# Designing a minibinder against a response regulator

The target is a response regulator receiver and ANTAR domain protein from Alphaproteobacteria.

Target sequence: MVGKRRVLVIEDEYLTAMDLTETLEELGFDVCGIARTEDEAVEVAALEHPDLITADVRLLDGDGITAVRRITAASPVPVVYISSSDADLNERAPQAIRVGKPFNAAMISQAIETALRAAPRANR

Starting minibinder: MFRIVKVKGKYREVEGEAPPGTPQRMAYSVKQVGDKVRISALVEVDGRVFLVKHDVDAPSEDRVDAVVEVNGRPFRFRKDGDEVTLERLPR

Predicted structure:
């Protein structure tokens, strides 16, 4: 991988968001924003134009699958979901690229590489 | 002057509502990176969250007293072991 890709992190648990941010930065990514809700995620994505999204599936106020759908309807962006359970993804986004909790750098890196390779051009 | 901050791991928050322009809560990480100490933090101010990233001179990861920027404004980050504060500085 060359250059720094900009990542939006959708996560409402501050410690988890910090751990993920550190992991992403160690891997050579630039975290350009953190969003805690669906509305924040849409707003930050529109302002920051991320190259990639990592999204926790469940948010205290809303859910990451809906947030990603709203963002990617406007502008296609590769996505990796962070999940402690596959049930929601299997039902609502069965093709989704995902990483389980707990995660490590290798798992995150592999998932991102897969998402970047699988990403079609704009208009998804 | 900040009010008492709840401590849980690398997470701090002000009890009650923080004064305008001051931190309500943060999660942070302080690591030695070569000659520098890296401060990374997620800081909530006025209902918004900001990502703070600075490499600073400090004696160690446990002894930090540095100015960082949060949304373009200066704050003083202090760490003495597990005692951690973030205080808005005058303009």
């Amino acid at each position: 991988m060359v250059g720094k890709r900009r990542v939006l992190v959708i996560e409402d648990e501050y410690l988890t968001a910090m751990d993920l941010t550190e992991t992403l930065e160690e891997l050579g990514f630039d975290v350009c924003g953190i969003a805690r809700t669906e509305d924040e995620a849409v707003e930050v994505a529109a302002l920051e134009h991320p190259d990639l999204i990592t999204a926790d599936v469940r948010l205290l106020d809303g859910d990451g699958i809906t947030a990603v759908r709203r963002i990617t309807a406007a502008s296609p962006v590769p996505v990796v979901y962070i999940s402690s359970s596959d049930a929601d993804l299997n039902e609502r986004a069965p093709q989704a690229i995902r990483v389980g909790k707990p995660f490590n750098a290798a798992m995150i890196s592999q998932a991102i590489e897969t998402a970047l390779r699988a990403a079609p051009r704009a208009n998804r | 002057m900040f009010r008492i901050v709840k401590v849980k791991g690398k997470y701090r928050e002000v009890e009650g509502e923080a004064p305008p322009g001051t931190p309500q809560r943060m999660a942070y990480s302080v690591k030695q990176v070569g000659d520098k100490v890296r401060i990374s933090a997620l800081v909530e101010v006025d209902g918004r969250v900001f990502l703070v990233k600075h490499d600073v001179d400090a004696p160690s990861e446990d002894r930090v007293d540095a100015v960082v920027e949060v949304n373009g404004r200066p704050f003083r980050f202090r760490k003495d072991g597990d005692e951690v504060t973030l205080e808005r500085l005058p303009r």

All structures and outcomes described here are a model's predictions, unverified by experiment.

1. R25L, in the binder's third strand, greatly reduced predicted binding compared with the starting design, the first parent. Arg25 had rested against the target's Tyr14, and with leucine there the binder could not be placed reliably. Arginine's reach and flat, charged tip may suit that aromatic ring better than a short, branched side chain.

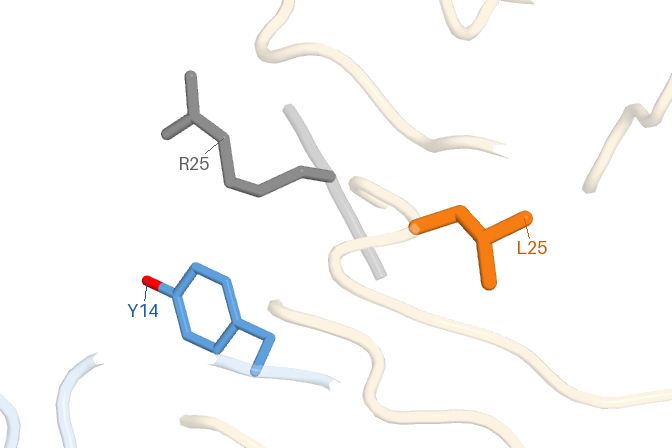
R25L beside target Tyr14, with the old side chain gray, the new one orange and the target's residues blue. Throughout, dashed lines are the polar contacts of just the one model drawn; some don't hold up in repeat predictions, and the text doesn't count them.

2. The next candidate paired R25A with S40A in strand 4, and scored far below the parent. No dependable binding arrangement emerged. Ser40 had only grazed target Met18, so losing arginine's contact with target Tyr14 is a plausible cause, though the mutations were not separated.

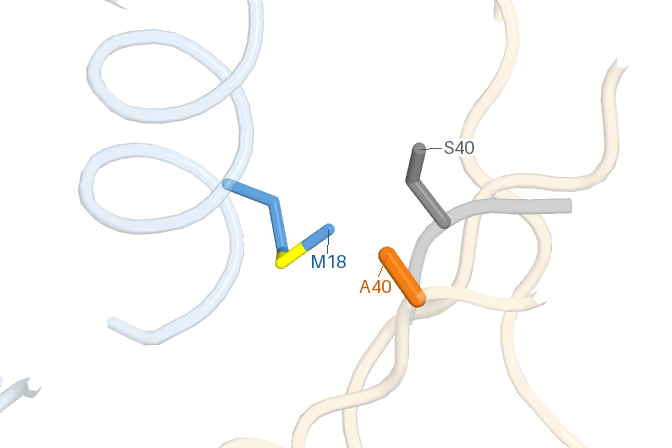
S40A beside target Met18.

3. With A41F, also in strand 4, predicted binding was much weaker. Ala41 had made only marginal contact with target Met18, and the mutant complex was too uncertain to interpret. The bulky ring may have disturbed the binder's own packing.

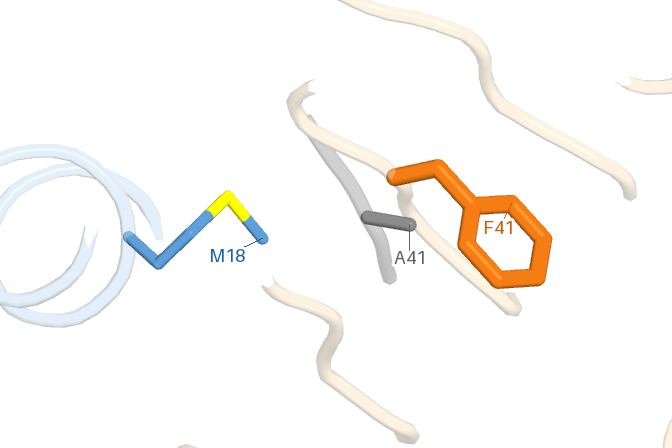
A41F with the target's Met18.

4. L51K, in strand 5, improved predicted binding. Leucine had sat against target Val31. Lysine lay along target Glu25, formed salt bridges with it and Asp30, and hydrogen-bonded to the backbone of Val31. A long, positive side chain apparently suited this acidic patch, even though binder Lys53 lost its bridge to Asp30 and binder Ser29 its packing against target Glu22. This candidate became the parent.

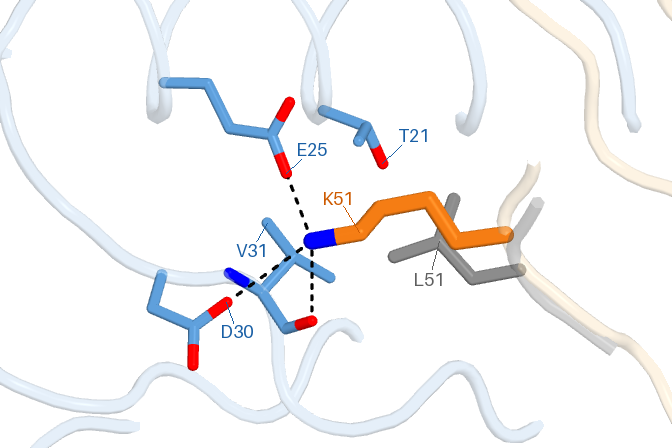
L51K among target Thr21, Glu25, Asp30 and Val31.

5. The loop mutation K10W sharply reduced predicted binding. Lys10 had scarcely reached target Leu15, and the tryptophan version had no trustworthy placement. So faint an original contact does not explain the drop.

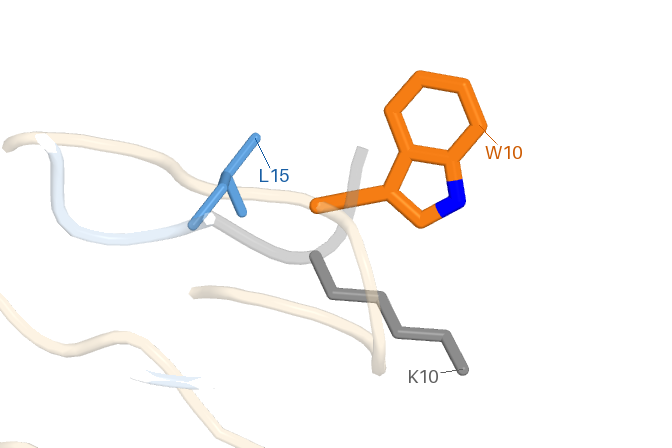
K10W near target Leu15.

6. V49M, in strand 5, scored far below the parent. Val49 had nestled against the target's Tyr14, Ile34 and Arg36; methionine kept Tyr14 and Arg36 but lost Ile34. Compact, branched valine, which also favors strands, probably fitted this spot better than a longer, flexible chain.

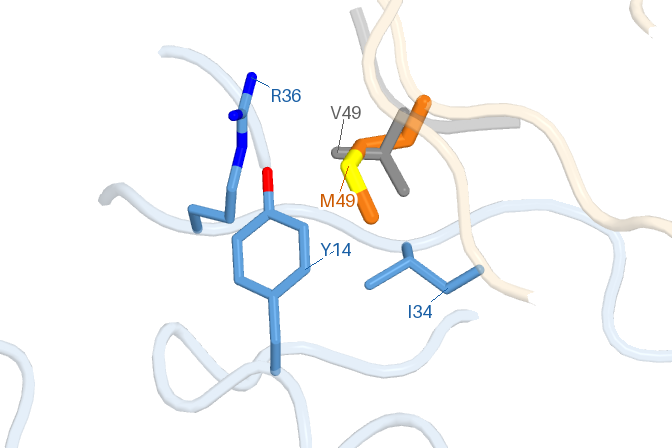
V49M with target Tyr14, Ile34 and Arg36.

7. G47D, in a binder loop, made predicted binding stronger. Glycine's backbone had hydrogen-bonded to target Arg36. Aspartate preserved that bond and added a salt bridge to the same arginine, a likely source of the gain. The mutation joined L51K in the parent.

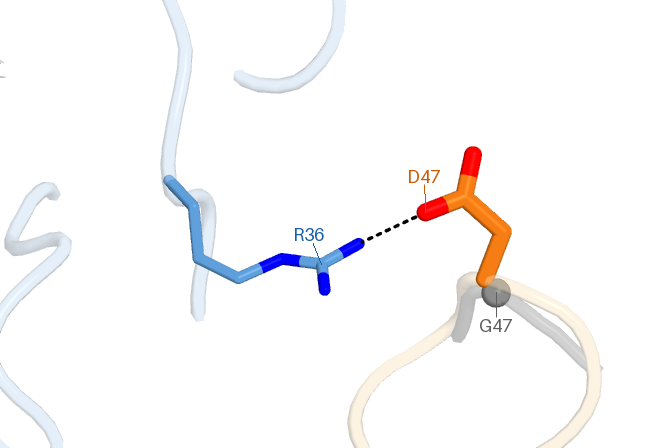
G47D beside target Arg36.

8. Y11I, in strand 2, reduced predicted binding. Tyr11 had leaned on target Tyr14 and Leu15, whereas isoleucine reached only Leu15. Elsewhere, binder Ala27 lost its packing with target Met18, binder Ser29 its hydrogen bond to target Glu22, and binder Asp47 its bridge to target Arg36. The smaller side chain may have changed how the whole sheet sat.

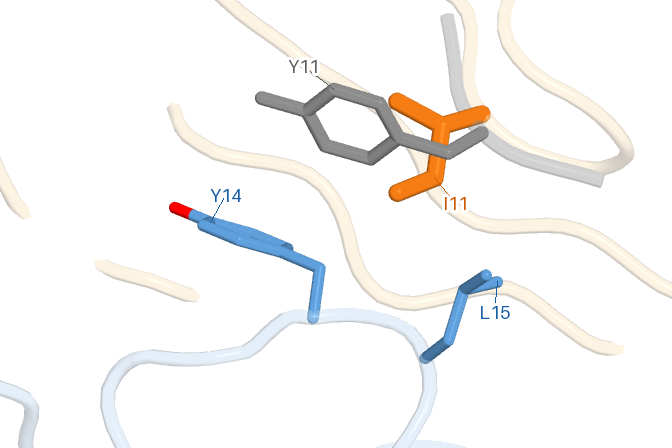
Y11I with target Tyr14 and Leu15.

9. At the same position, Y11W left predicted binding far weaker than the parent's. The model could not settle on a complex, so the new contacts are unknown. Aromatic character alone seemed insufficient: tryptophan may be too bulky here, and it lacks tyrosine's hydroxyl.

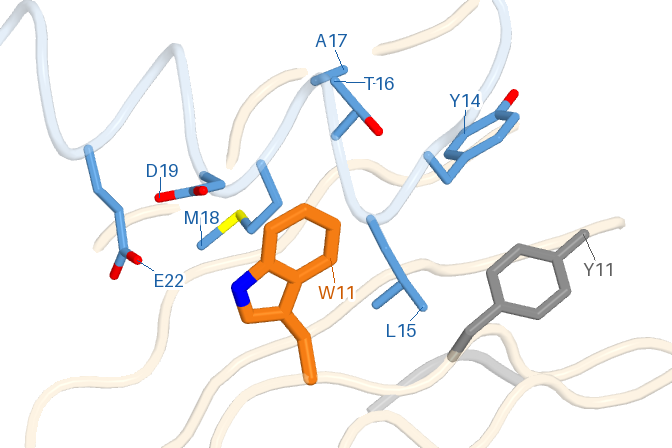
Y11W laid onto the parent's pose, with target Tyr14, Leu15, Thr16, Ala17, Met18, Asp19 and Glu22.

10. After Y28W, in strand 3, predicted binding was essentially unchanged. Both rings merely brushed target Met18, suggesting that this side chain contributed little to the interface. The parent kept its tyrosine.

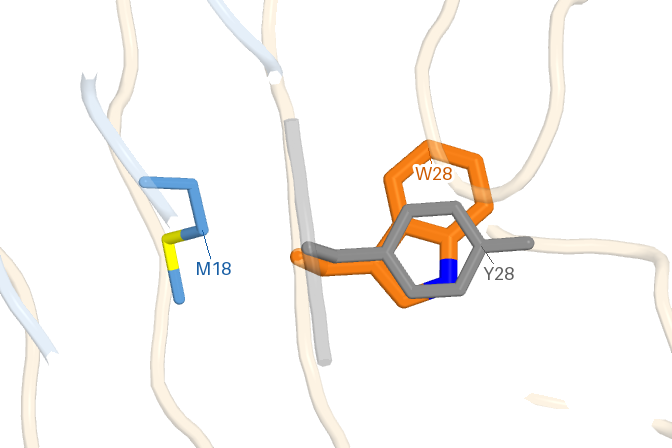
Y28W near target Met18.

11. E44S, in strand 4, scored below the parent. Glu44 had packed against and hydrogen-bonded to target Tyr14 while forming a salt bridge with target Arg36. Serine retained only the hydrogen bond. Binder Asp47 also lost its bridge to Arg36, and binder Ala27 its packing with target Met18. Glutamate's length and charge probably both helped.

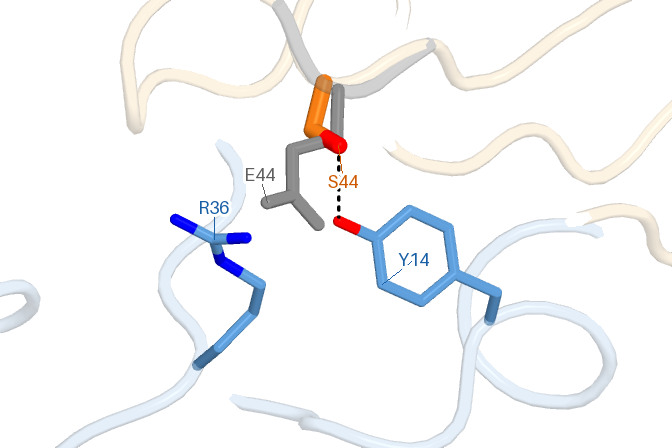
E44S with target Tyr14 and Arg36.

12. E44D, which shortened the same side chain but kept its charge, greatly reduced predicted binding. Aspartate still paired with target Arg36 but lost the hydrogen bond and packing with target Tyr14. Binder Leu42 gained contact with that ring, while binder Ala27 and Asp47 suffered the same losses as with serine. Since serine kept the hydrogen bond and cost less, that bond may matter more than the charge.

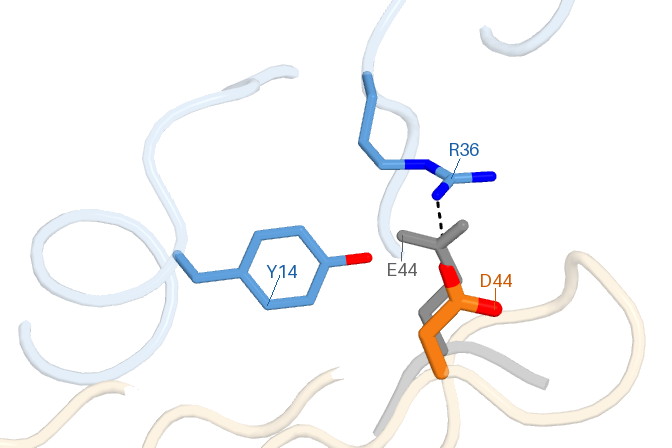
E44D with target Tyr14 and Arg36.

13. Combining K8V in strand 1 with S40A gave weaker predicted binding. Val8 packed against target Leu15, which lysine had only skimmed, and position 40 remained marginal. Binder Lys6 engaged target Glu13 and Leu15, and binder Tyr11 traded target Tyr14 for Met18. However, binder Glu44 lost its packing with Tyr14, and binder Ser29 its hydrogen bond to target Glu22. The losses may have outweighed the gains, but neither mutation can be blamed individually.

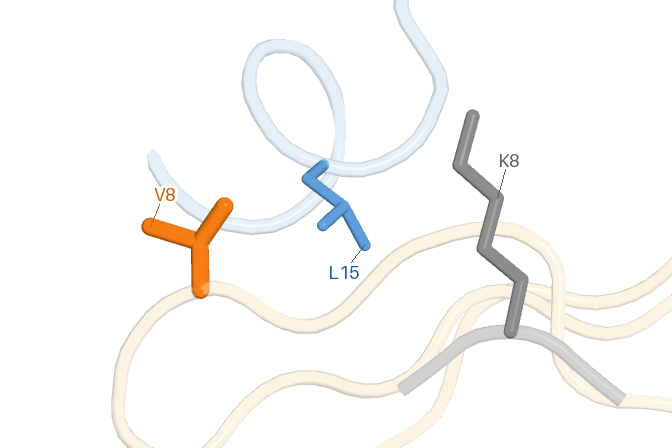
K8V beside target Leu15, with the parent laid onto the new pose.

14. G16A in strand 2 and T85S in strand 8 together improved predicted binding. Neither position made lasting contact with the target before or after. Yet binder Lys6 gained a salt bridge to target Glu13 and packing with Leu15, while binder Tyr11 moved from target Tyr14 and Leu15 to Met18, and binder Glu44 stopped packing against Tyr14. Similar shifts appeared in the previous candidate, so they do not fully explain the gain. The effect was presumably indirect, and both mutations entered the parent with their separate contributions unknown.

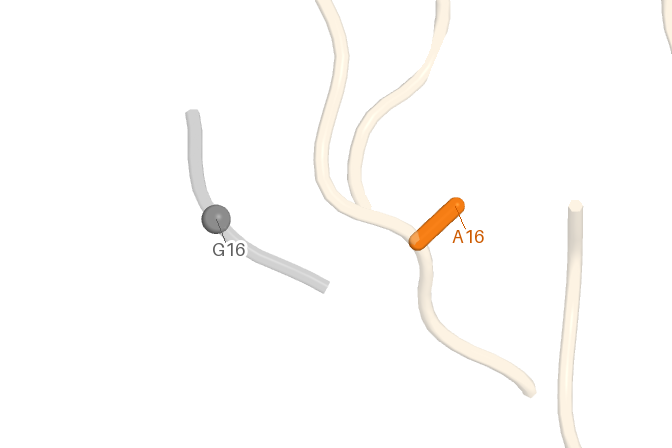
G16A, with the parent laid onto the new pose and no target residue close enough to draw.

15. A candidate carrying R25W and the strand 5 mutation R48N scored far below the parent. It yielded no credible complex. Arg48 had only skirted the target's Arg36, Glu40, Val44 and Leu47, whereas Arg25 had lain against target Tyr14. The result fits a need for arginine at position 25, although R48N may have contributed.

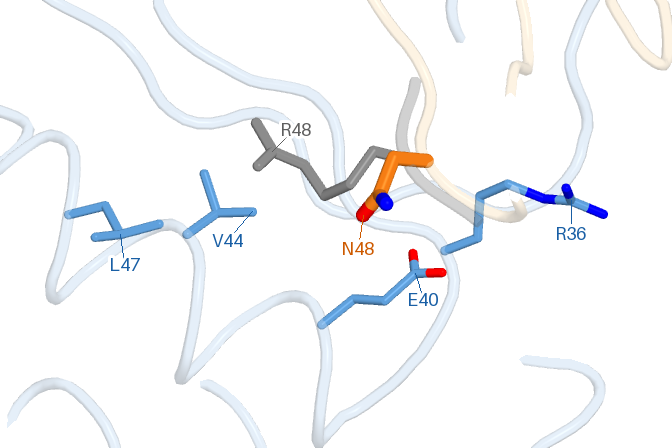
R48N with target Arg36, Glu40, Val44 and Leu47.

16. F50Y, in strand 5, left predicted binding about the same. Neither residue consistently touched the target, so the added hydroxyl presumably had nothing to offer the interface. It was not carried forward.

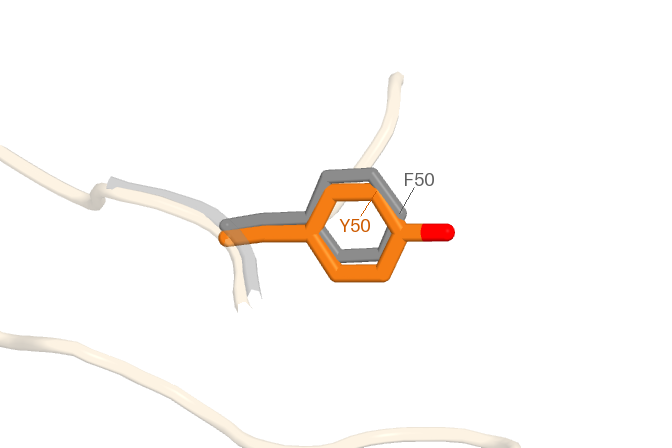
F50Y, with no target residue close enough to draw.

17. With K6I and V7P, neighbors in strand 1, predicted binding was much weaker. Lys6's salt bridge to target Glu13 and packing with Leu15 vanished, as did Val7's light touch on Leu15. The binder's own Glu13 also left that leucine, though binder Lys31 gained a bridge to target Glu22. Proline lacks the backbone hydrogen that strands use to pair and may have distorted the sheet, but it was not tested alone.

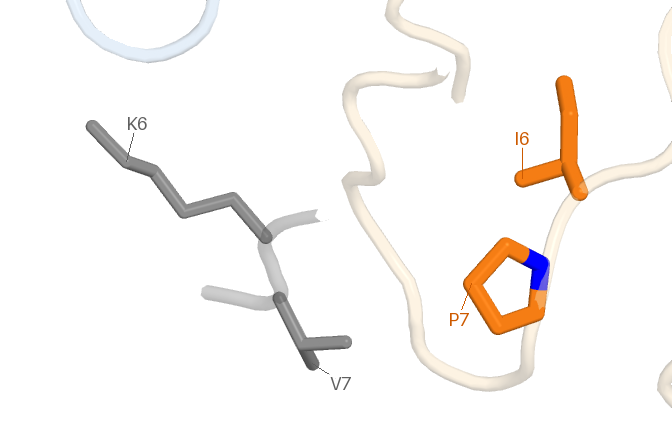
K6I and V7P, with the parent laid onto the new pose and no target residue close enough to draw.

18. K51L restored the original leucine in strand 5 and reduced predicted binding. Leucine rested against target Thr21 and Val31, but could not make lysine's salt bridges to target Glu25 and Asp30 or its hydrogen bond to Val31's backbone. Binder Leu42 and Glu44 gained packing with target Tyr14, while binder Ala27 and Glu44 lost packing with target Met18 and Arg36, respectively. This again suggested that the acidic patch prefers a positive partner.

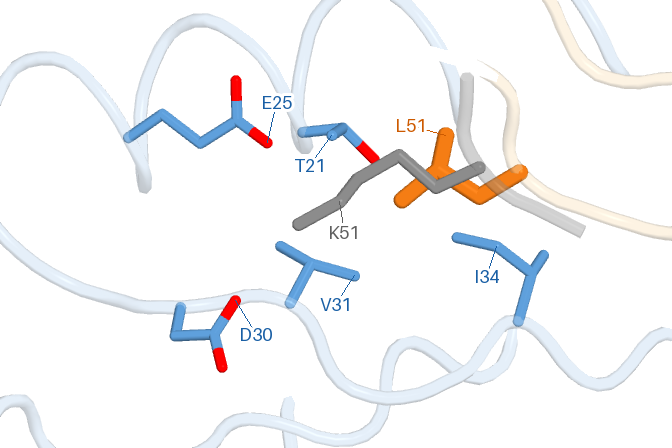
K51L among target Thr21, Glu25, Asp30, Val31 and Ile34.

19. K6R, in strand 1, scored about level with the parent and was not kept. Arginine lost lysine's salt bridge to target Glu13 and only grazed target Leu15. Those contacts therefore seemed dispensable, which casts more suspicion on the proline in candidate 17.

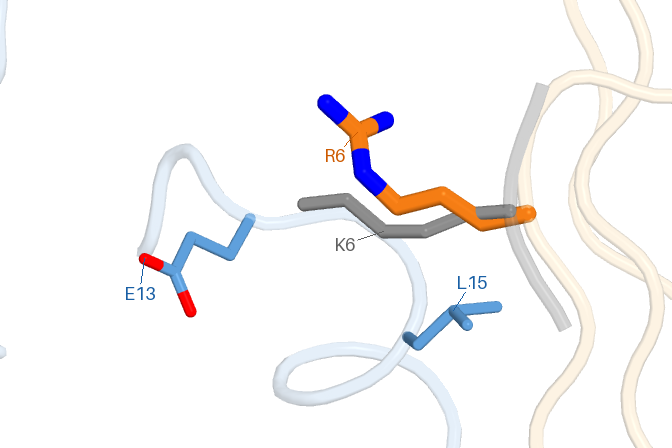
K6R with target Glu13 and Leu15.

The best design overall was candidate 14, carrying G16A, G47D, L51K and T85S. Its predicted binding was far stronger than the starting design's, and its interface was modelled with confidence.

Final sequence: MFRIVKVKGKYREVEAEAPPGTPQRMAYSVKQVGDKVRISALVEVDDRVFKVKHDVDAPSEDRVDAVVEVNGRPFRFRKDGDEVSLERLPR

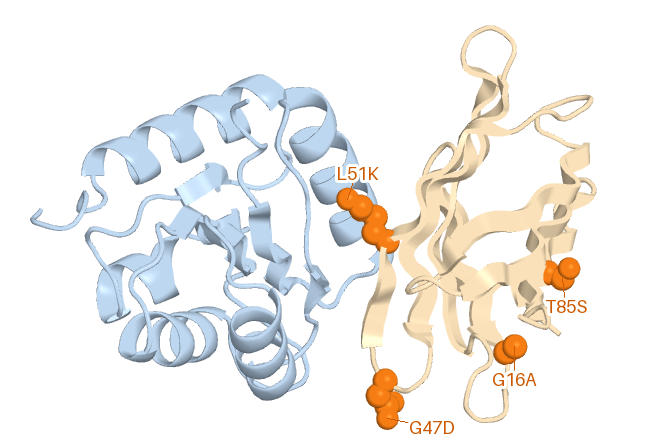
The final complex, with the target pale blue, the binder pale orange and the side chains that differ from the start as orange spheres.

Against this target, the predictions favor a sheet that covers the exposed Tyr14 and Met18 and matches the charges around them. Binder Arg25, Ala27 and Val49 packed against Tyr14, while binder Ala27, Leu42 and Tyr11 covered Met18, with Tyr11 also hydrogen-bonding to target Glu22. Among the residues tried, the preferences were arginine at 25, compact valine at 49 and tyrosine at 11.

For the charged patches, the predictions favor lysine at binder position 51, facing target Glu25 and Asp30, and glutamate at 44, long enough to reach both target Tyr14 and Arg36. They also favor aspartate at 47 beside that arginine, although only its backbone hydrogen bond persisted in the final model. They argue against shortening binder Glu44, replacing Arg25, lengthening Val49 or putting large rings at positions 10 and 41, and, less certainly, against proline in the first strand.